Mutating a nanobody against a Rhodobacterales methyltransferase domain-containing protein

The target is a methyltransferase domain-containing protein from a Rhodobacterales bacterium: MKNQELAFTSNEGDNWFIRNKSKIKENSAEISLLCNWLMPYQNQISTILEIGSGPGNKLAQICWQLNAMGWGVEPSKKAVDFANKNYNKNCKFTVATADNLSFLNVTFDLVHFGFCLYLVSRNKINTVIKQADKLVKPGKFLSIIDFDPRTSFENDYVHFEGLKSYKNNYYKMFCDLGNYSLINKFSFSEKSFCFSKKEDDRICLTLLYKEN

The starting binder is this nanobody, numbered sequentially rather than by an antibody scheme: EVQLVESGGGLVQAGDSLRLSCTASGRISDDYAMAWFRQAPGKEREFVSVIVGPRHAADYADSVRGRFSISADSAKNTVYLQMNSLKPEDTAVYYCAVIDDWDIVGVYDRDHYDHWGQGTQVTVSS

Structure prediction before any mutation:
Amino acid sequence: MKNQELAFTSNEGDNWFIRNKSKIKENSAEISLLCNWLMPYQNQISTILEIGSGPGNKLAQICWQLNAMGWGVEPSKKAVDFANKNYNKNCKFTVATADNLSFLNVTFDLVHFGFCLYLVSRNKINTVIKQADKLVKPGKFLSIIDFDPRTSFENDYVHFEGLKSYKNNYYKMFCDLGNYSLINKFSFSEKSFCFSKKEDDRICLTLLYKEN
Amino acid sequence: EVQLVESGGGLVQAGDSLRLSCTASGRISDDYAMAWFRQAPGKEREFVSVIVGPRHAADYADSVRGRFSISADSAKNTVYLQMNSLKPEDTAVYYCAVIDDWDIVGVYDRDHYDHWGQGTQVTVSS
């Protein structure tokens, strides 16, 4: 589908929130790991953007642990309303899609992709990568949580007819720009927080440095 | 209505330190941003520093990062700007401002602030 972003802003974003509201955790292990990786640089991280912030709990944890100001962008109106109600300490949330962030006229010390790149329309993925790059301050950080496949492939998205999921190693797309260095990669399954022999269970957290 | 009163300005020499205070009266929500802006003669007000409640996360303009420090005393409704290693370029009227419902773009934009103090002059001689 060429415009999956519209499906998420008009329907599936809210449906995803409703299905997952009871599973919201305020202290996620992968976010604790990210913050641990960033702790040596804490005094350099004042502002954080999360793209795909969902119900807001993960950005709230990052901002709490690093004592930073955060902004989350999320296509679900219901998720954004929930996030602004429950996680408004040092964080704000706005309805937006990853491909339409030009209204952000500031740059950030950390840009985090919150498990959303696999759902971006393929005709928009390069735009999303380039916009996010512009939002990262030189000498600062980008992080991504997403699937960890051996090779890129697509599947039908099970929750909305006509949508696709695009599994890929998205941190490599930033490295291919020529100005990012991979600092850390941790591959794990959600169930065990350990590396999984089952490729379909693999997700990864990556931390990248944007060169000056 | 929120009223802001700045104090602590003055004439100092390059390399000196100075501490500005901004005290708010009236009701401010827990989800506030308080900022310092400055205006040199013939220039527009420019962002200097911001602190957001209630955990006091802060940010700074690049021109002052490492030299200035913003802090807050919530019990006194007061925000401080500690200015170290002052330079003649820091000469300006310093204004305190507050937003009750901040956003991350808006905290840097003087046009987003609802309430302003009258300003306090800082003059740094060479």
């Amino acid at each position: 589908m060429k415009n999956q972003e519209l499906a998420f802003t008009s329907n599936e974003g809210d449906n995803w929130f409703i299905r997952n509201k009871s599973k919201i955790k305020e202290n996620s292990a992968e976010i604790s790991l990210l913050c641990n990786w960033l702790m040596p640089y804490q005094n350099q991280i004042s502002t954080i953007l999360e793209i795909g912030s969902g119900p807001g709990n993960k950005l709230a944890q990052i901002c709490w642990q690093l004592n930073a100001m955060g902004w989350g962008v999320e296509p679900s109106k219901k998720a954004v309303d929930f996030a602004n109600k429950n996680y408004n300490k040092n964080c704000k949330f706005t309805v937006a899609t990853a491909d339409n962030l030009s209204f952000l006229n500031v740059t950030f010390d950390l840009v985090h992709f919150g498990f959303c790149l696999y759902l971006v329309s393929r005709n928009k993925i390069n735009t999303v990568i380039k916009q996010a790059d512009k939002l990262v301050k030189p000498g600062k950080f980008l992080s991504i949580i997403d699937f960890d496949p051996r090779t890129s492939f697509e599947n039908d998205y099970v929750h909305f007819e006509g949508l696709k999921s695009y599994k890929n190693n998205y941190y490599k797309m930033f490295c291919d720009l020529g100005n990012y260095s991979l600092i850390n990669k941790f591959s794990f399954s959600e169930k065990s927080f350990c590396f999984s022999k089952k490729e379909d269970d693999r997700i990864c957290l990556t931390l990248l440095y944007k060169e000056n | 209505e929120v009223q802001l009163v700045e104090s602590g300005g003055g004439l100092v020499q390059a390399g000196d330190s100075l501490r500005l205070s901004c005290t708010a009266s009236g009701r401010i929500s827990d989800d506030y941003a308080m900022a310092w802006f400055r205006q040199a003669p013939g220039k527009e007000r420019e962002f200097v520093s911001v602190i957001v409640g209630p955990r006091h996360a802060a940010d700074y303009a690049d021109s002052v990062r490492g030299r200035f420090s913003i802090s807050a005393d919530s019990a006194k409704n007061t925000v401080y700007l500690q200015m170290n290693s002052l330079k003649p370029e820091d000469t300006a009227v310093y204004y305190c401002a507050v937003i009750d419902d901040w956003d991350i773009v808006g905290v840097y934009d003087r046009d987003h602030y609802d309430h302003w103090g009258q300003g306090t002059q800082v003059t740094v001689s060479s």

All structures and binding outcomes here are predictions, with no experimental measurements behind them.

Mutant 1. With the starting nanobody as the template, does mutating valine 52 to histidine and alanine 57 to lysine compromise binding?

Result: Yes, predicted binding is severely compromised. In the template, these small CDR2 side chains lie against adjacent target residues, Val52 against Met69 and Ala57 against Ala68. The mutant cannot be placed reliably on the target. Larger, more polar groups may not fit here, though neither mutation can be blamed individually.

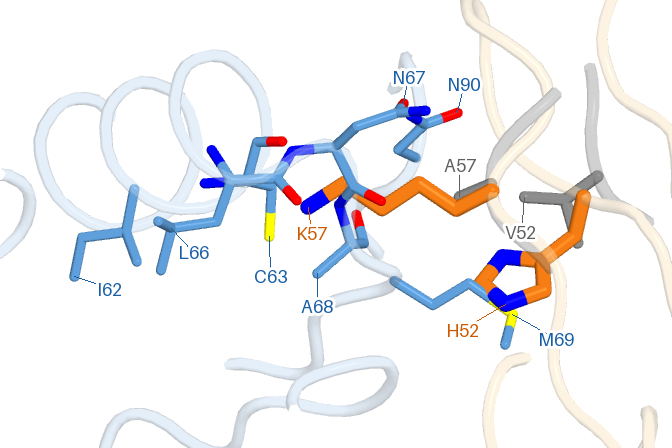
Valine 52 to histidine and alanine 57 to lysine, overlaid on the template's pose, with old side chains gray, new ones orange and target residues, including Ala68 and Met69, blue. Each close-up shows one of several predicted models, with close polar atoms joined by dashes; only those that persist from model to model count as bonds in the text.

Mutant 2. Does the aspartate 103 to threonine mutant hold on to the target more tightly?

Result: Seemingly not; its predicted grip stays similar. The binder's Asp103, in CDR3, only grazes target Trp71 and Lys92, and threonine grazes Lys92 alone. The negative charge appears to contribute little, and the template is unchanged.

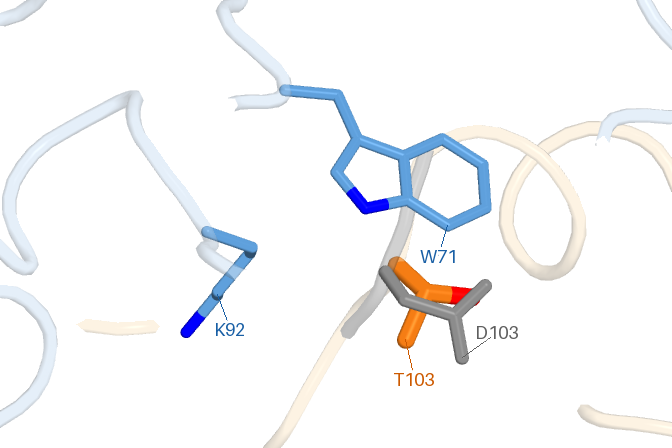
Aspartate 103 to threonine, beside target Trp71 and Lys92.

Mutant 3. After mutating aspartate 59 to threonine, how well does this nanobody bind?

Result: It is predicted to bind about as well as before. Asp59, in CDR2, rests against target Ser46 and hydrogen-bonds to it. Threonine instead contacts target Thr47 and Met69, while the binder's Asp62 gains a salt bridge to target Lys137. The gains may offset the losses, and the template keeps aspartate.

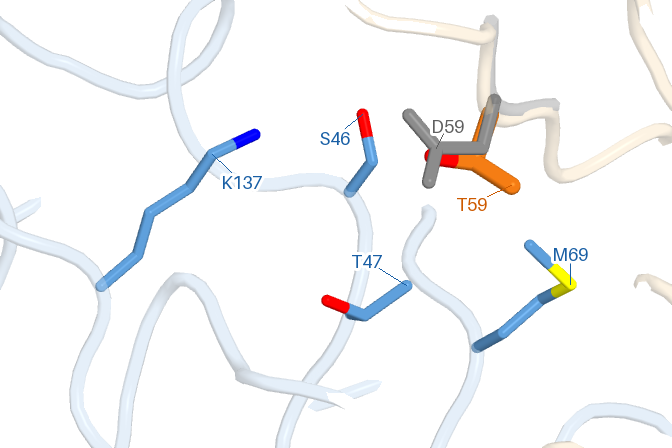
Aspartate 59 to threonine, with target Ser46, Thr47, Met69 and Lys137.

Mutant 4. For binding to the target, is histidine 56 to asparagine an upgrade or a downgrade?

Result: Neither; the prediction is a sideways move. Both versions of this CDR2 residue merely brush target Asn67, which suggests a peripheral position. Elsewhere, the binder's Ile104 loses contact with target Gly70 at no evident cost. The mutation is not kept.

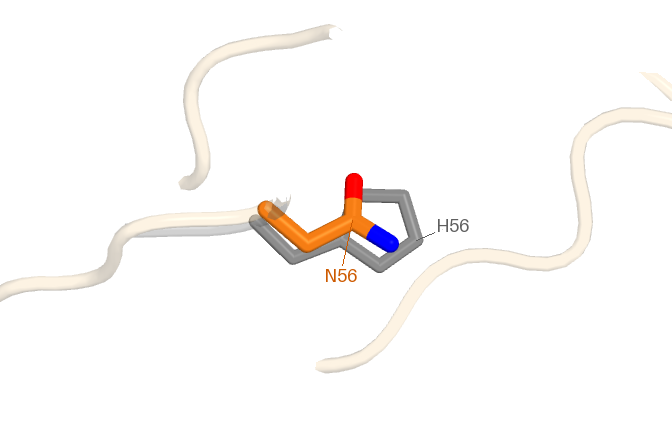
Histidine 56 to asparagine, with no target residue near enough to draw.

Mutant 5. Can you tell whether alanine 57 to histidine compromises binding?

Result: It does, and the predicted loss is large. The methyl group of the binder's Ala57 sits against target Ala68, and with a histidine ring in its place no dependable binding arrangement emerges. Lack of room is a likely reason. Crowding at this position could also account for mutant 1.

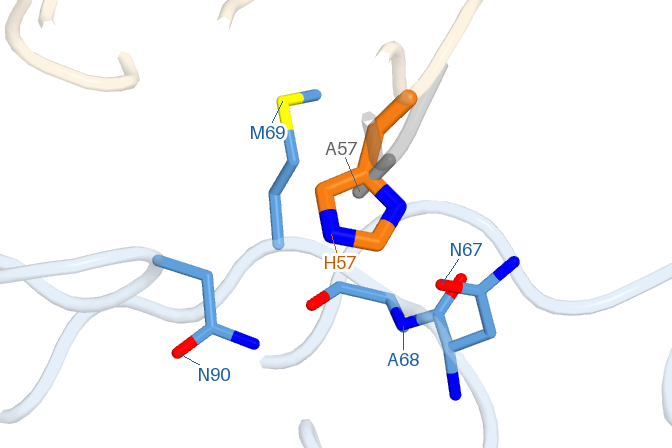
Alanine 57 to histidine, near target Asn67, Ala68, Met69 and Asn90.

Mutant 6. Does a mutant combining valine 52 to proline with isoleucine 104 to leucine hold the target more tightly?

Result: Seemingly not; its modelled grip loosens drastically. The template's Val52 touches target Met69, while Ile104, in CDR3, nestles among target Thr47, Met69, Gly70, Trp71 and Phe108. The mutant's placement is too uncertain to give new contacts. Proline may distort CDR2, or leucine's different branching may fit the largely hydrophobic patch poorly; the pair leaves both possibilities open.

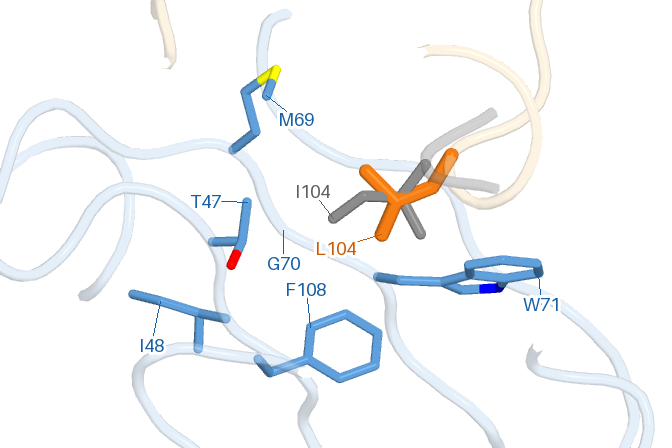
Isoleucine 104 to leucine, among target residues including Met69, Trp71 and Phe108.

Mutant 7. After mutating aspartate 59 to proline and valine 105 to tryptophan, how well does the nanobody bind?

Result: Far less well than before, according to the prediction. In the template, Asp59 hydrogen-bonds to target Ser46, and Val105, in CDR3, leans on target Trp71 and Leu104. No convincing complex forms for the mutant. Proline restricts the backbone and tryptophan adds considerable bulk, so either or both could be responsible.

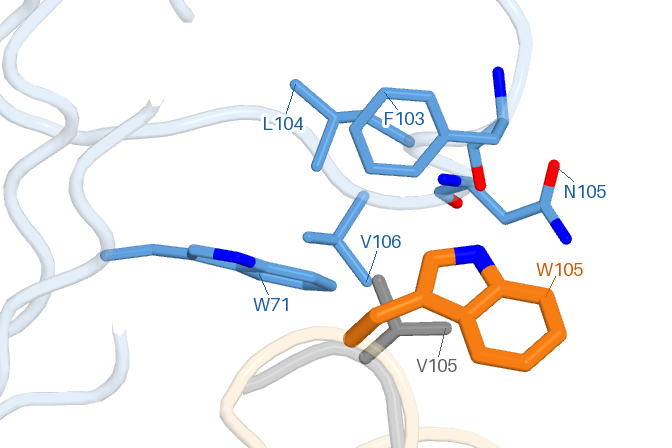
Valine 105 to tryptophan, with target Trp71 and the target stretch from Phe103 to Val106.

Mutant 8. Is tyrosine 108 to serine an upgrade or a downgrade for binding?

Result: Neither; computed binding is about level. Tyr108, in the binder's CDR3, lies against target Val106, whereas the much shorter serine makes no consistent contact. The aromatic ring therefore looks dispensable, but removing it brings no advantage and the template retains it.

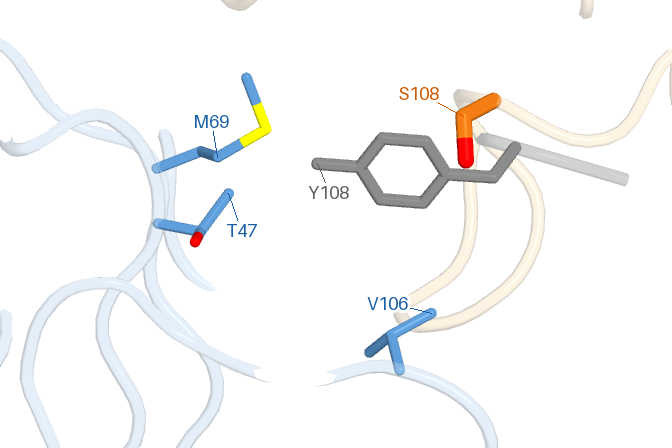
Tyrosine 108 to serine, with target Thr47, Met69 and Val106.

Mutant 9. Does tryptophan 102 to glutamate compromise binding?

Result: Yes, predicted binding suffers greatly. Trp102, in CDR3, spreads across target Met69, Asn90 and Lys92, and the glutamate mutant finds no trustworthy fit. A negative charge near a lysine might look attractive, but it apparently cannot replace the broad packing surface of the indole ring.

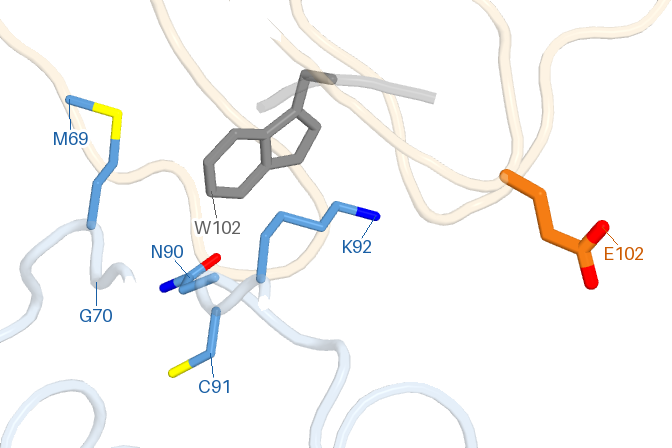
Tryptophan 102 to glutamate, overlaid on the template's pose near target Met69, Asn90 and Lys92.

Mutant 10. With alanine 57 to glutamate and aspartate 103 to arginine, does the nanobody hold on more tightly?

Result: Seemingly not; its predicted grip is far looser. The template's Ala57 meets target Ala68, while its Asp103 only skims target Trp71 and Lys92. The mutant has no reliable bound structure. Crowding at binder position 57 would agree with mutants 1 and 5, although arginine's positive charge near target Lys92 may also hurt.

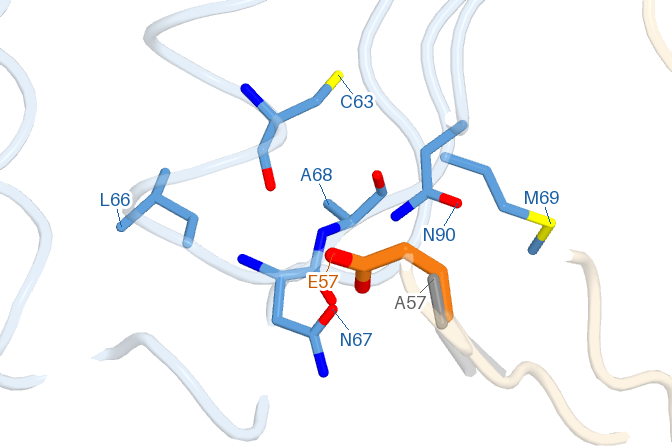
Alanine 57 to glutamate, overlaid on the template's pose near target Asn67, Ala68 and Met69.

Mutant 11. After mutating alanine 58 to glutamine and valine 105 to asparagine, how well does the nanobody bind?

Result: It is expected to bind better than before. Binder residue 58, in CDR2, keeps its backbone hydrogen bond to target Ser46. Where Val105 touched target Trp71 and Leu104, the new asparagine hydrogen-bonds to the backbone of target Phe103 and Asn105 and lies against target Leu104 and Asn105. The binder's Ile104 also gains contact with target Val106.

An amide suits the exposed backbone of a loop because it can both donate and accept hydrogen bonds. That is a plausible source of the gain, though this pair alone cannot establish it. Both mutations enter the template.

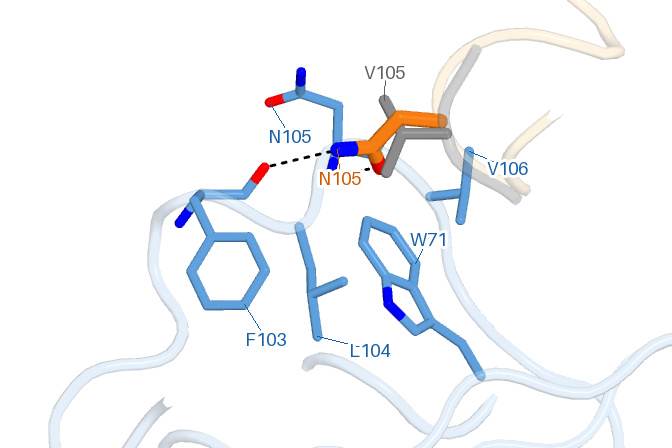
Valine 105 to asparagine, beside target Trp71, Phe103, Leu104, Asn105 and Val106.

Mutant 12. For binding to the target, is aspartate 103 to glutamate an upgrade or a downgrade?

Result: Neither; it is modelled as a sideways move. In this template Asp103 has no lasting contact with the target, and the longer glutamate just reaches target Trp71. Keeping the charge while adding one methylene seems to matter little, and aspartate stays.

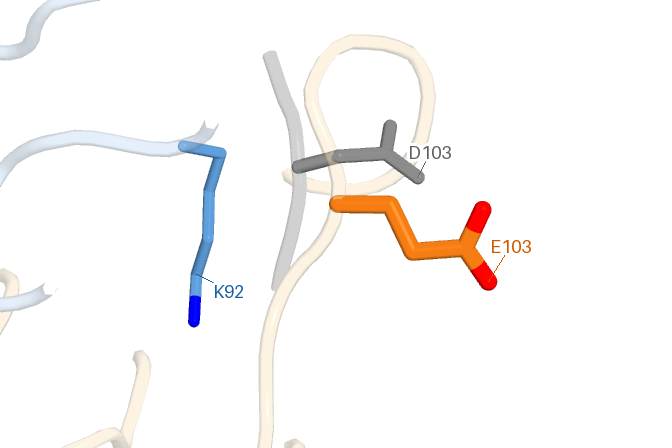
Aspartate 103 to glutamate, near target Lys92.

Mutant 13. Can you tell whether aspartate 59 to isoleucine compromises binding?

Result: It does; computed binding falls sharply. The template's Asp59 touches and hydrogen-bonds to target Ser46, while the mutant cannot be positioned with any certainty. Losing that bond is unlikely to be the whole explanation, because threonine loses it harmlessly in the earlier template. Isoleucine may be too bulky or too nonpolar for this spot.

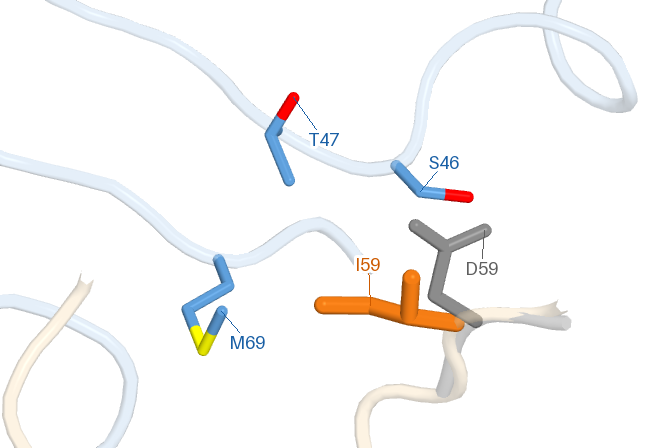
Aspartate 59 to isoleucine, with target Ser46, Thr47 and Met69.

Mutant 14. Does the aspartate 31 to threonine mutant hold on to the target more tightly?

Result: Seemingly yes; its predicted grip tightens. Asp31, in CDR1, forms a salt bridge with target Lys92. Threonine gives this up and settles against target Asn88, while the binder's Trp102 gains contact with target Cys91. Salt bridges must repay the cost of shedding water, so the new packing may be worth more than the lost charge pair. Thr31 joins the template.

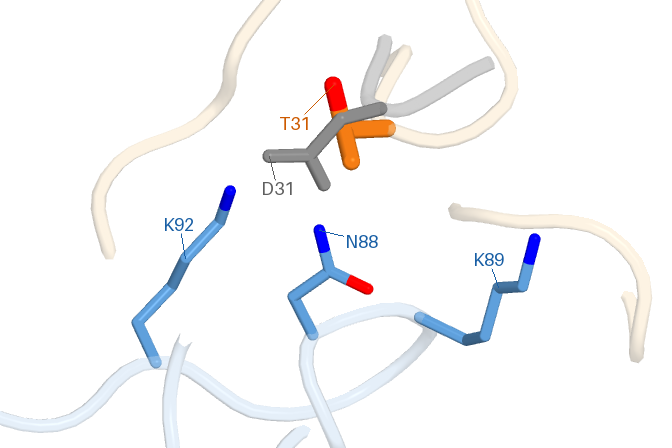
Aspartate 31 to threonine, with target Asn88, Lys89 and Lys92.

Mutant 15. After mutating glutamine 58 to alanine, how well does the nanobody bind?

Result: Better than before, by prediction. The backbone of binder residue 58 hydrogen-bonds to target Ser46 with either side chain, so the contacts do not explain the gain. Since restoring the original alanine helps, the benefit in mutant 11 probably comes from the binder's Asn105. Ala58 returns to the template.

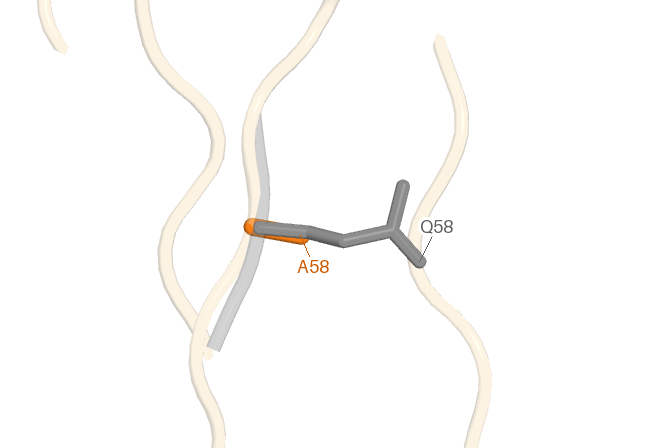
Glutamine 58 to alanine, with no target residue close enough to show.

Mutant 16. Is aspartate 103 to leucine an upgrade or a downgrade for binding?

Result: A predicted downgrade. The template's Asp103 now rests on target Trp71, and leucine touches both Trp71 and Lys92. Its neighbors shift as well. The binder's Ile104 gains target Thr47 and Gly70 but loses Val106, and its Trp102 loses target Trp71. The binder's Asn105 picks up that tryptophan but gives up its hydrogen bond to the backbone of target Phe103. This rearrangement may cost more than the added packing provides, and the template keeps aspartate.

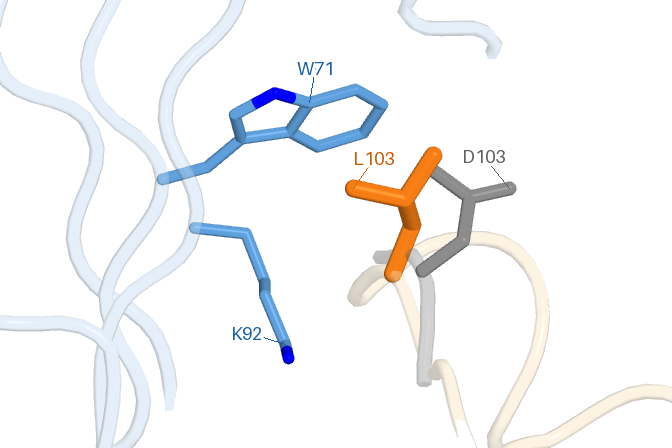
Aspartate 103 to leucine, beside target Trp71 and Lys92.

The best design overall is mutant 15, which is predicted to bind far better than the starting nanobody and has a confidently modelled interface. It differs from the start only by aspartate 31 to threonine and valine 105 to asparagine.

Its sequence is: EVQLVESGGGLVQAGDSLRLSCTASGRISDTYAMAWFRQAPGKEREFVSVIVGPRHAADYADSVRGRFSISADSAKNTVYLQMNSLKPEDTAVYYCAVIDDWDINGVYDRDHYDHWGQGTQVTVSS

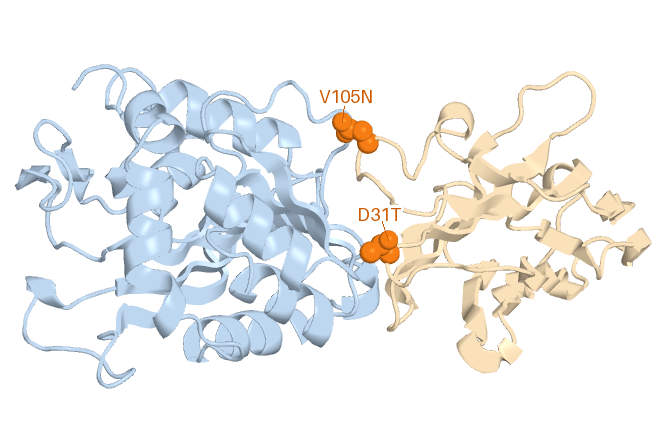
The whole final complex, with the target pale blue, the binder pale orange and the binder's Thr31 and Asn105 side chains as orange spheres.

Against this target, the predictions favor a CDR3 that combines hydrophobic packing with hydrogen bonds to the target's backbone. The large aromatic Trp102 covers target Met69, Trp71 and Asn90 through Lys92, while the branched Ile104 meets target Trp71, Val106 and Phe108. A small amide at binder position 105 suits the backbone of target Phe103 and Asn105. In CDR1, threonine is preferred to aspartate at position 31. Salt bridges from binder Asp30 and Asp101 to target Lys89 and Lys92, respectively, and contacts from binder Arg55 to target Trp64 and Asn67, are present but untested by mutation.

In CDR2, the predictions favor alanine at positions 57 and 58 and a small polar residue at 59. Binder positions 56 and 108 tolerate the substitutions tried, and 103 accepts threonine or glutamate. The changes to avoid are bulk at 57, isoleucine at 59, glutamate at 102 and leucine at 103. Keeping the binder's Val52 and Ile104 is prudent, although the predicted losses on replacing them come only from double mutants.